# A nanobody against a Reichenbachiella phosphatase

The target is a phosphatase from Reichenbachiella: MQSVTIPVPAEAKGLIFDLDGTVIDSMPLHYKAYNHSLEPWGVTYPHDVFLSRGGIPTQDTMHIISEENNIVDFDVALALQRKRTYVDANLDQITLIQPIMEIIKEYHGQVPMAVGTGSNRDTVERMFAMFGLGQYFEHVVTATDVSQFKPHPETFLKCAELIQIAPKDCVVFEDGKPGMVAAETAGMQVVDVTQYL

The starting binder is a nanobody, numbered sequentially along its chain: QVQLVESGGGLVQPRGSLRLSCAASGFTFRILMMSWYRQAPGKEREMVSTIFTLDGSTNYSDSVKGRFTISRDNAKNTVYLHMNSLKPEDTAVYYCNAFSYVKDPWGQGTQVTVSS

Modelled complex:
């Protein structure tokens, strides 16, 4: 069996993982959900544009789409509700990203680990229950737990605080530009998982 | 057209001070953070300081903490880097960056040279 190996820096004393697009392969579902959410306005969100914008919060993405398409009378609350409802109804389409799960299993009990995600706590708890991720992670920082979202470093700084590791000794696994900026701003090393997947 | 214009670089003596400025214009989506980076000859570009526009919070690299201060003009989408106690090691081209999710342009850079 051919496997992909994602490097872990040898000096890492703490590992911090993003969730969507890093631990779970949720991006195909989010793509479908965006297009579903925009149906009332007749707008299609192109796949190549979606791929280029990984890690941007949903509310900001909706505003960007509205601006780019000159949508008059855009109801962002309805679009958000439609996207959430679609995702919630289709969670069974999400799978684990196996090269990342191999790291998680290998380092569990060896170094402290946390999840730092832009998803809200309710969604995170459902994913953790679905995949049994709670056995690996005692500490999770969600969008609900912070005042400032990525690219602000708060999410990852709280992860480092909870696992009691100095930021300079943490490695962040991320798939999106805002999260990579957040990790760098926090003084952490970052592994861009998309370079290996 | 999105534009970042840096100014304020130059030649300065050790322990001297300098103020860099960066004016941003042409952004259609809000700017979330503005940063200073620097690149010394033969080195990778590195973060120096960042300011977040929503709450004004700041971050600094360890090499400049206590010597450099980032600030912004609340009306002008302009950030400043106040550099004090300059060292020869601070010699680099200093670049401004702004991040707005879909646009993250760089300025052309301003040279800072600290000589003895």
């Amino acid at each position: 069996m051919q496997s992909v190996t994602i490097p872990v820096p040898a000096e890492a004393k703490g590992l911090i993982f993003d969730l969507d697009g890093t631990v779970i392969d949720s991006m195909p579902l989010h793509y479908k959900a965006y297009n579903h959410s925009l149906e009332p306005w007749g707008v299609t969100y192109p796949h190549d544009v979606f791929l280029s914008r990984g890690g941007i919060p949903t509310q900001d993405t909706m505003h960007i789409i509205s601006e780019e398409n000159n949508i008059v009378d855009f109801d962002v609350a309805l679009a958000l509700q439609r996207k959430r409802t679609y995702v919630d109804a289709n969670l069974d389409q999400i799978t684990l990203i196996q090269p990342i799960m191999e790291i998680i299993k290998e380092y569990h009990g060896q170094v402290p680990m946390a999840v730092g995600t832009g998803s809200n706590r309710d969604t995170v708890e459902r994913m953790f229950a679905m995949f049994g991720l709670g056995q690996y992670f005692e500490h999770v920082v969600t969008a609900t737990d912070v005042s400032q979202f990525k690219p602000h470093p708060e999410t990852f700084l709280k992860c480092a605080e909870l696992i009691q590791i100095a930021p300079k000794d943490c490695v962040v696994f991320e798939d999106g530009k805002p999260g990579m900026v957040a990790a760098e701003t926090a003084g952490m090393q970052v592994v861009d998982v998309t370079q290996y997947l | 057209q999105v534009q970042l214009v840096e100014s304020g670089g130059g030649l300065v003596q050790p322990r001297g001070s300098l103020r860099l400025s960066c004016a941003a214009s042409g952004f259609t989506f809000r700017i979330l953070m503005m940063s200073w980076y620097r690149q010394a000859p033969g080195k990778e570009r590195e973060m120096v300081s960042t300011i977040f526009t929503l709450d004004g919070s700041t971050n600094y690299s360890d090499s400049v903490k206590g010597r450099f201060t980032i600030s912004r003009d609340n009306a002008k989408n302009t950030v400043y880097l106040h550099m004090n106690s300059l060292k020869p090691e601070d010699t680099a081209v200093y670049y401004c960056n702004a991040f707005s999710y879909v646009k993250d342009p760089w300025g052309q850079g301003t040279q800072v040279t600290v000589s003895s």

All structures and effects described here come from computational prediction, not measurement, and real binding may differ.

## CDR2 and the loop around target His152

Step 1 is Phe52Tyr in the binder's CDR2. The variant is predicted to engage the target about as strongly as its parent, the starting design. Phe52 lies across the target's Pro151, His152, Pro153 and Thr185, whereas tyrosine keeps only His152 and Pro153. The hydroxyl finds no partner on the target, and Phe52 stays.

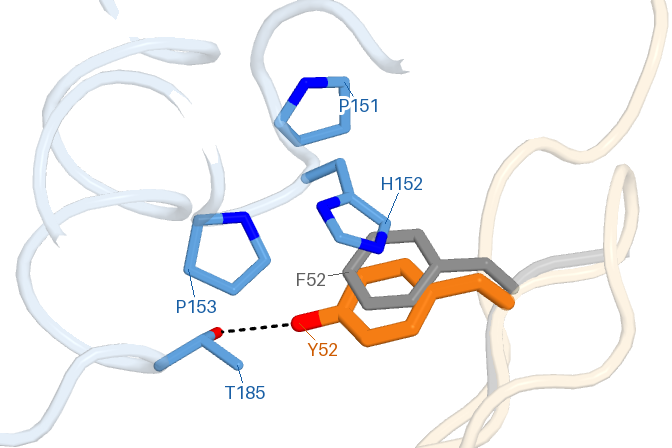
Phe52Tyr beside target Pro151, His152, Pro153 and Thr185, with the old side chain gray, the new one orange and target residues blue. The close-ups each come from a single predicted structure, whose polar contacts are dashed; the text follows the consensus of the predictions, so the two can differ.

Step 2 is Ser57Gly, also in CDR2. Set against the parent, it binds about the same in the prediction. Serine hydrogen-bonds to the target's His152, and glycine makes no lasting contact. That bond seems to be worth little, perhaps because water can satisfy both partners equally well. The parent is unchanged.

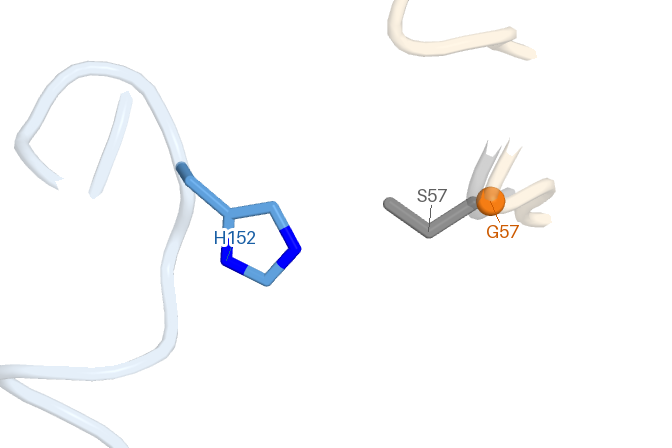
Ser57Gly beside target His152.

## Contacts across the CDR loops

Step 3 combines Phe29Ile in CDR1, Asp55Tyr in CDR2 and Tyr101Trp in CDR3. The result is a large loss of predicted affinity. In the parent, Phe29 rests on target Ile64 and Asp55 on Gln148, while Tyr101 fits among Ile56, Pro57, Asp60, Pro151 and Pro178 and hydrogen-bonds to the Lys150 backbone. The variant cannot be placed reliably on the target. Crowding by tryptophan is plausible, but any of the mutations could be responsible, and all are dropped.

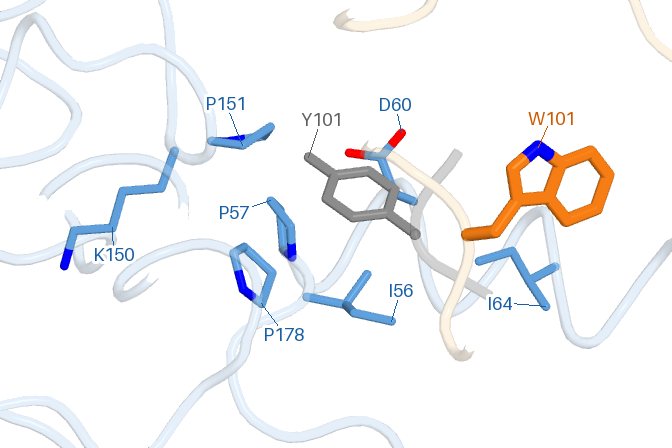
Tyr101Trp, laid onto the parent's pose, among target Ile56, Pro57, Asp60, Ile64, Lys150, Pro151 and Pro178.

Step 4 pairs Arg30Lys in CDR1 with Asp55Thr. This variant should bind about as well as the parent. Lysine fails to keep arginine's salt bridge to target Asp60, while threonine stays against Gln148 and adds a hydrogen bond to it. The binder's Tyr101 also loses its hold on Lys150 and Pro151. Gains and losses may cancel, and neither mutation is kept.

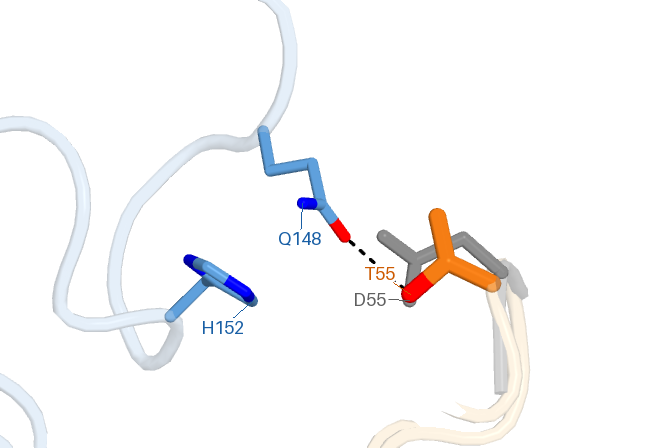
Asp55Thr beside target Gln148 and His152.

Step 5 is Leu54Pro in CDR2. The variant is predicted to engage the target more strongly than the parent. Both residues only graze target Gln148, so direct contact does not explain it. The binder's Phe52 moves onto Gln148 and away from Pro153 and Thr185, suggesting that proline's constrained backbone reshapes the loop. This becomes the parent.

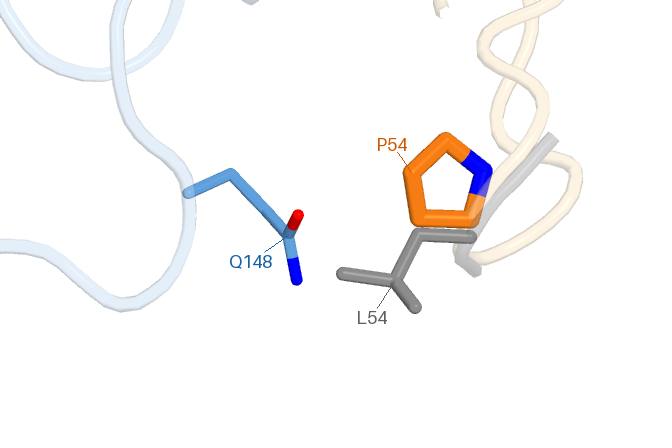
Leu54Pro beside target Gln148.

Step 6 is Phe99Tyr in CDR3. Compared with the new parent, its modelled binding is much weaker. Phenylalanine contacts target Pro151, Lys177, Pro178 and Val181. Tyrosine loses Pro178 and Val181, although the binder's Asn59 gains a hydrogen bond to the Thr185 backbone. In this parent, the hydroxyl may sit poorly against the nonpolar patch. The mutation is set aside.

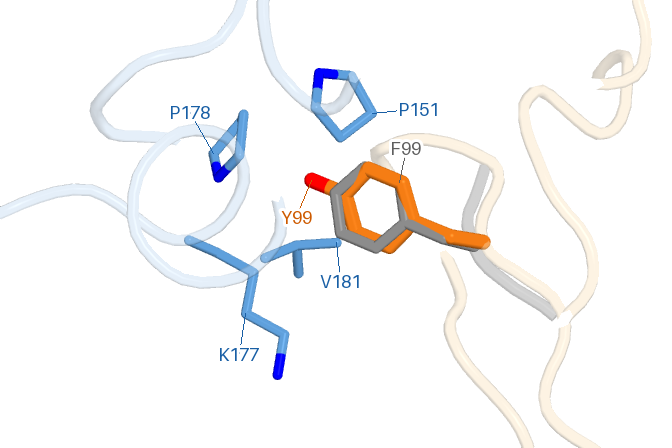
Phe99Tyr against target Pro151, Lys177, Pro178 and Val181.

## CDR1 and the helix carrying target Asp60

Step 7 brings together Phe29Tyr, Pro54Gly and Ser100Asn. Predicted affinity rises. Phe29 in the parent lies against target Ile64, Glu67 and Glu68, whereas Tyr29 sits along Asp60, His63 and Ile64 and hydrogen-bonds to Asp60. Gly54 still only brushes Gln148, and neither residue at binder position 100 holds a contact.

Elsewhere, the binder's Arg30 recovers its bridge to Asp60, absent in the parent, and Phe52 returns to Pro153 and Thr185. Framework residues Tyr37 and Thr50 let go of target Glu184 and Thr185, respectively. A hydroxyl facing a carboxylate is an attractive explanation, but its share is not isolated. All three mutations enter the parent.

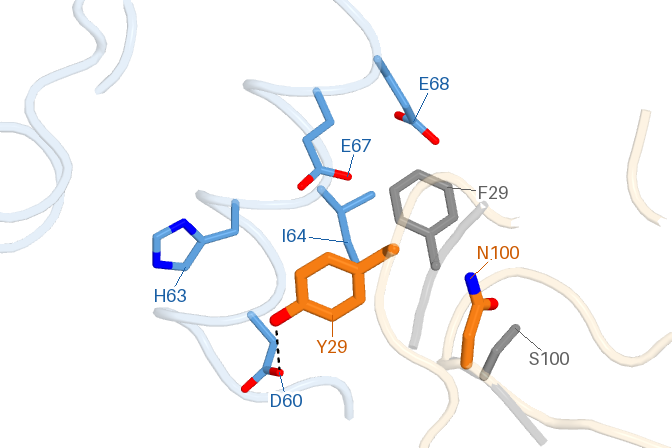
Phe29Tyr and Ser100Asn, with target Asp60, His63, Ile64, Glu67 and Glu68.

Step 8 is Arg30Gln. The variant should bind less tightly than the parent. The salt bridge to target Asp60 disappears, and neutral glutamine puts nothing in its place. Since lysine was tolerated alongside Asp55Thr without a bridge, positive charge near this acidic helix may count as well as the pairing itself. Arg30 stays.

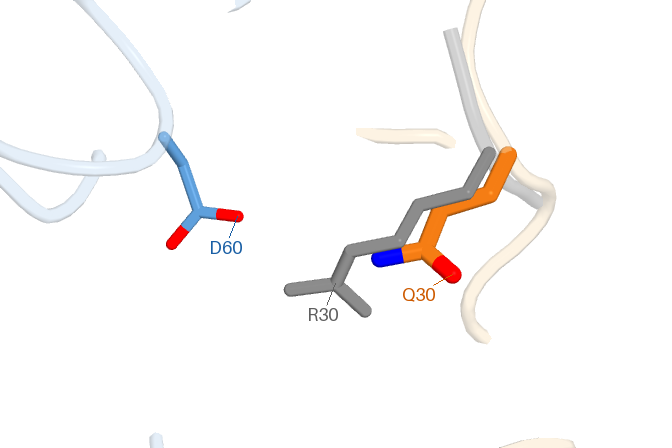
Arg30Gln beside target Asp60.

Step 9 restores two starting residues with Tyr29Phe and Gly54Leu. The variant is predicted to engage the target far less strongly than the parent. Phenylalanine still touches target Asp60 and Ile64 but loses the hydrogen bond and the His63 contact. Leucine settles against Gln148, while the binder's Asp55 loses a hydrogen bond to His152. Both reversions could contribute, and neither is kept. This is the starting design plus Asn100, so that asparagine alone seems unable to account for step 7.

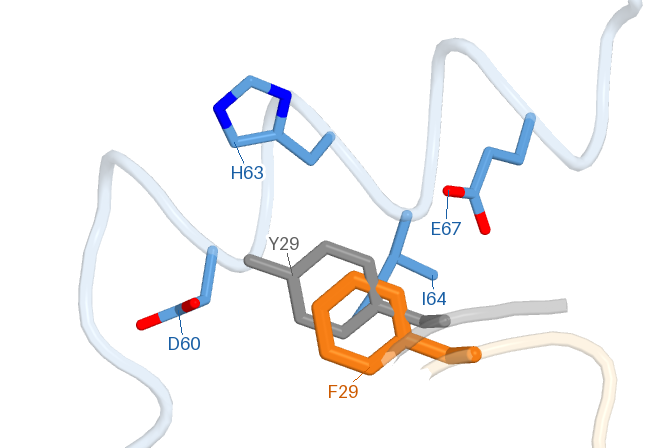
Tyr29Phe beside target Asp60, His63, Ile64 and Glu67.

## CDR2 and CDR3 around target Pro151

Step 10 combines Ser57Trp with Phe99Tyr. Against the parent, the pair binds more tightly in the model. Tryptophan trades serine's hydrogen bond for a broad contact with target His152, Pro153 and Thr185, and the binder's Asp55 also closes against His152. Tyr99 keeps Pro151 and Lys177 but gives up Pro178.

Phe99Tyr alone was costly in step 6, so the indole covering that surface is the likelier source of the gain. The parent has changed since then, however, and neither mutation is tested alone here. Both are carried forward.

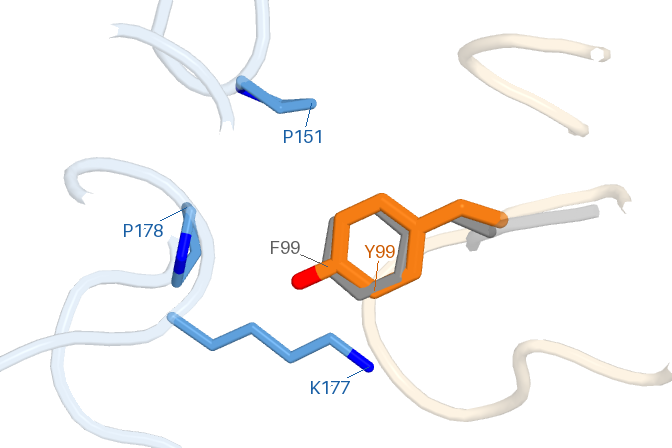
Phe99Tyr against target Pro151, Lys177 and Pro178.

Step 11 makes Trp57Ser, along with Val102Glu and Asp104Glu in CDR3. Predicted affinity falls. Serine regains its hydrogen bond to target His152 but gives up the broad ring contact. Val102 lies against target Arg53 and Ile64; glutamate keeps Ile64 and forms a salt bridge with Arg53, but also comes close to the like-charged Glu68. Glu104 preserves aspartate's bridge to Lys177. Lost packing, repulsion or both may outweigh the new ion pair, and the parent stands.

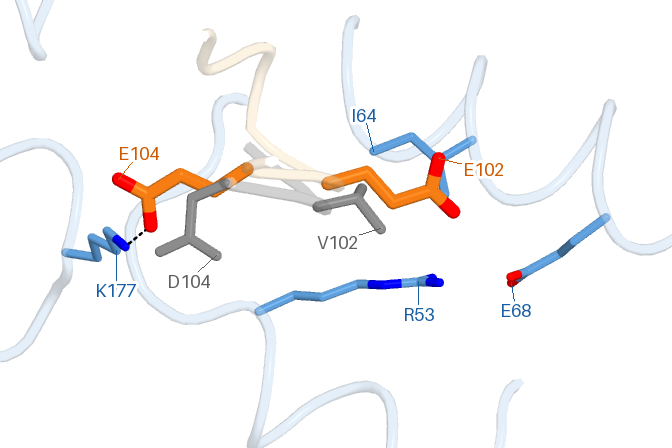
Val102Glu and Asp104Glu, with target Arg53, Ile64, Glu68 and Lys177.

Step 12 is Phe52Leu. This variant should hold the target less tightly than the parent. Of phenylalanine's partners, target Pro151, His152, Pro153 and Thr185, leucine reaches only His152, and the binder's Met33 comes off Pro151 too. Given that tyrosine was tolerated, the site appears to favor a flat aromatic ring, which suits proline and histidine neighbors. Phe52 is retained.

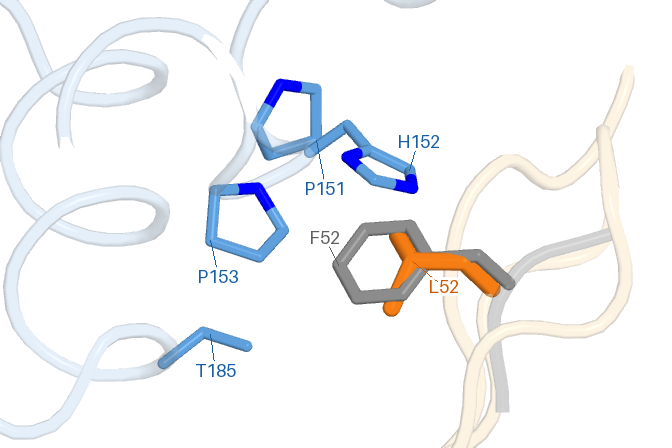
Phe52Leu beside target Pro151, His152, Pro153 and Thr185.

Step 13 combines Arg30Ala, Tyr99Trp and Asp104His. The variant is predicted to engage the target less strongly than the parent. Trp99 adds target Pro178 and Val181 to tyrosine's contacts, but Ala30 and His104 abandon the salt bridges to Asp60 and Lys177. The binder's Tyr29 slides from Asp60 and His63 toward Glu67, and its Thr28 and Trp57 pick up Glu67 and Leu157, respectively. The extra packing apparently cannot repay the lost polar contacts, though tryptophan's own effect is unresolved. None is kept.

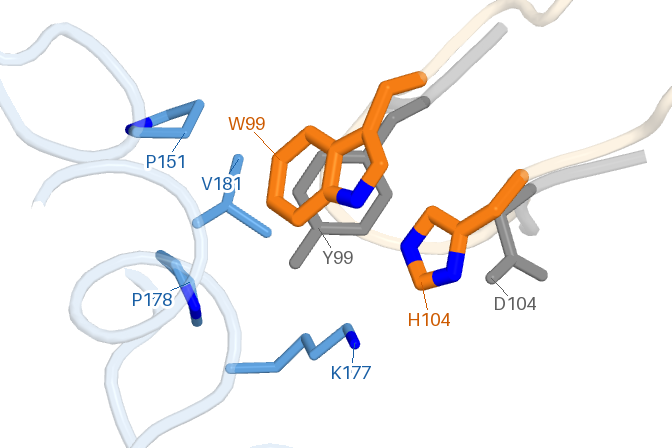
Tyr99Trp and Asp104His, with target Pro151, Lys177, Pro178 and Val181.

Step 14 is Tyr101His. Relative to the parent, computed binding is much weaker. Histidine keeps target Ile56, Asp60, Pro151 and Pro178, and even hydrogen-bonds to Asp60, but it loses Pro57 and the bond to the Lys150 backbone. The binder's Leu32 and Val102 also part from Pro151 and Arg53, respectively. The smaller ring probably cannot span the site as tyrosine does, and Tyr101 stays.

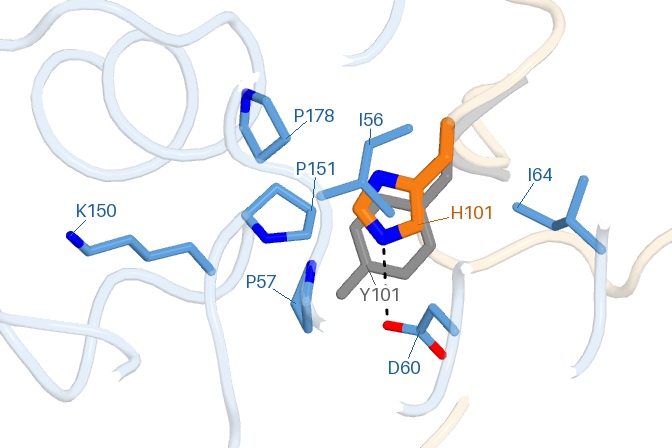
Tyr101His among target Ile56, Pro57, Asp60, Ile64, Lys150, Pro151 and Pro178.

## The CDR1 and CDR2 flanks

Step 15 is Asp55Gly. It brings a loss in predicted affinity. Aspartate lies against target Gln148 and His152 and hydrogen-bonds to the histidine, and glycine retains none of this. With threonine tolerated in step 4, a short polar side chain may matter more than the charge. The parent keeps Asp55.

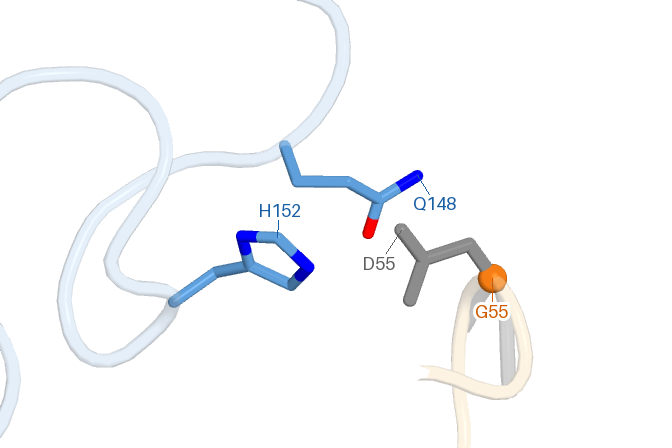
Asp55Gly beside target Gln148 and His152.

Step 16 is Tyr29His. The variant should bind about as well as the parent. Histidine keeps the hydrogen bond to target Asp60 and the contact with Ile64, loses His63, and adds a hydrogen bond to Glu67. Either ring can donate to a carboxylate, which may be what this position rewards. With no clear gain, Tyr29 remains.

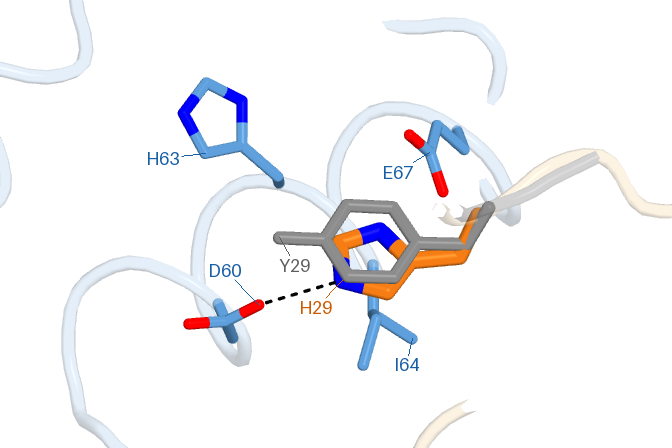
Tyr29His beside target Asp60, His63, Ile64 and Glu67.

Step 17 is Leu32Ala in CDR1. The variant is predicted to engage the target less strongly than the parent. Leucine rests on target Pro151, which alanine hardly reaches. The binder's Tyr101 also loses Pro178 and its bond to the Lys150 backbone, so Leu32 probably braces that tyrosine as well as covering the proline. Leucine stays.

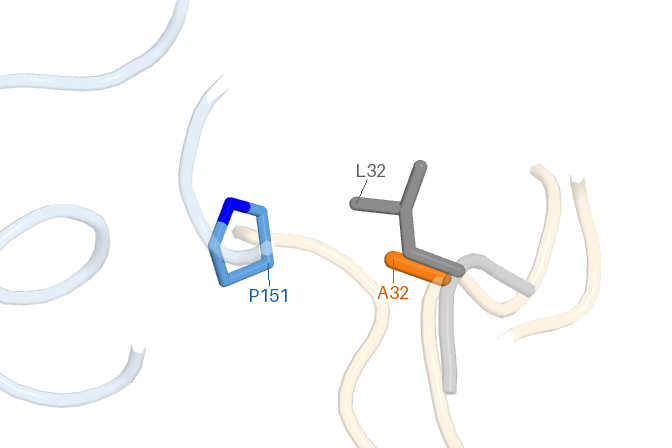
Leu32Ala beside target Pro151.

Step 18 combines Arg30Ser, Trp57Ser and Tyr99Phe. Measured against the parent's prediction, the variant binds far more weakly. Phe99 regains target Pro178, and the binder's Asn59 settles against Thr185. But Ser57 offers only its hydrogen bond to His152, Ser30 cannot bridge to Asp60, and the binder's Tyr29 leaves Asp60 and His63. This undoes step 10 and removes the arginine as well, so the costs probably add. The parent is kept.

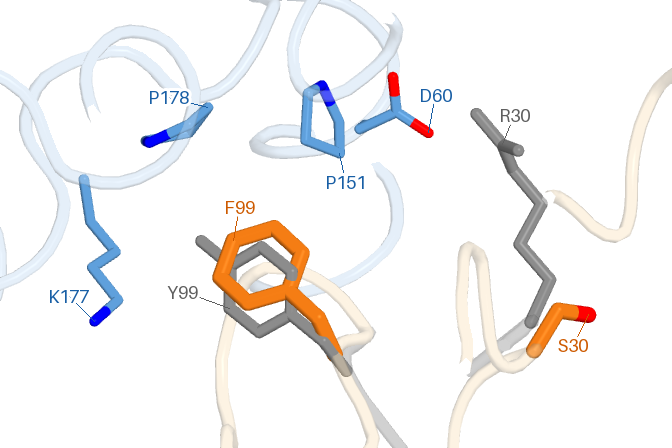
Tyr99Phe and Arg30Ser, with target Asp60, Pro151, Lys177 and Pro178.

## The interface as a whole

The best design is the one from step 10, carrying Phe29Tyr, Leu54Gly, Ser57Trp, Phe99Tyr and Ser100Asn relative to the start. It is predicted to bind far more strongly than the starting nanobody, with a confidently modelled interface.

Its sequence is: QVQLVESGGGLVQPRGSLRLSCAASGFTYRILMMSWYRQAPGKEREMVSTIFTGDGWTNYSDSVKGRFTISRDNAKNTVYLHMNSLKPEDTAVYYCNAYNYVKDPWGQGTQVTVSS

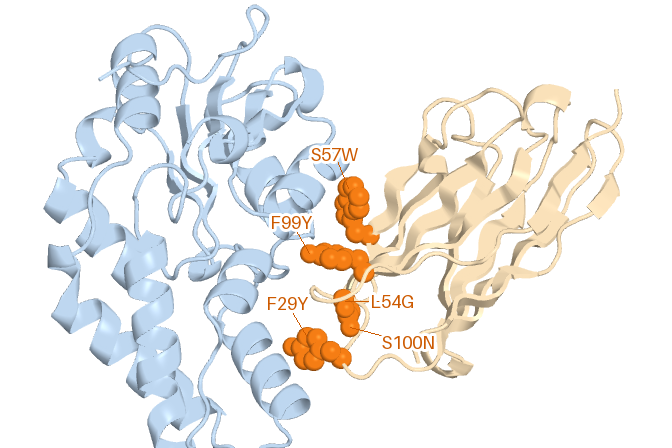
The whole final complex, with the target pale blue, the binder pale orange and side chains that differ from the start as orange spheres.

The predictions favor aromatic and nonpolar cover over the target's proline-rich surface. Binder Tyr101 is central, reaching from Pro57 to Pro178 and bonding to the Lys150 backbone, with Leu32 in support and Met33 also against Pro151. Binder position 52 prefers phenylalanine or tyrosine over target His152 and Pro153, and tryptophan at 57 appears to extend that cover. Only aromatics were tried at binder position 99, where tyrosine is costly alone in one parent yet part of the best design.

Around this core, the predictions favor polar partners from the binder: a ring that donates a hydrogen bond at 29 and arginine at 30 for target Asp60, a short polar residue at 55 for Gln148 and His152, and probably an acid at 104 for Lys177. Proline or glycine seems preferable to leucine at binder position 54, perhaps through loop shape.

They disfavor shrinking the binder's side chains at 32, 52, 55 or 101, and removing the positive charge at 30. Tryptophan at 101 and glutamate at 102, near target Glu68, also deserve caution, though each was seen only alongside other mutations.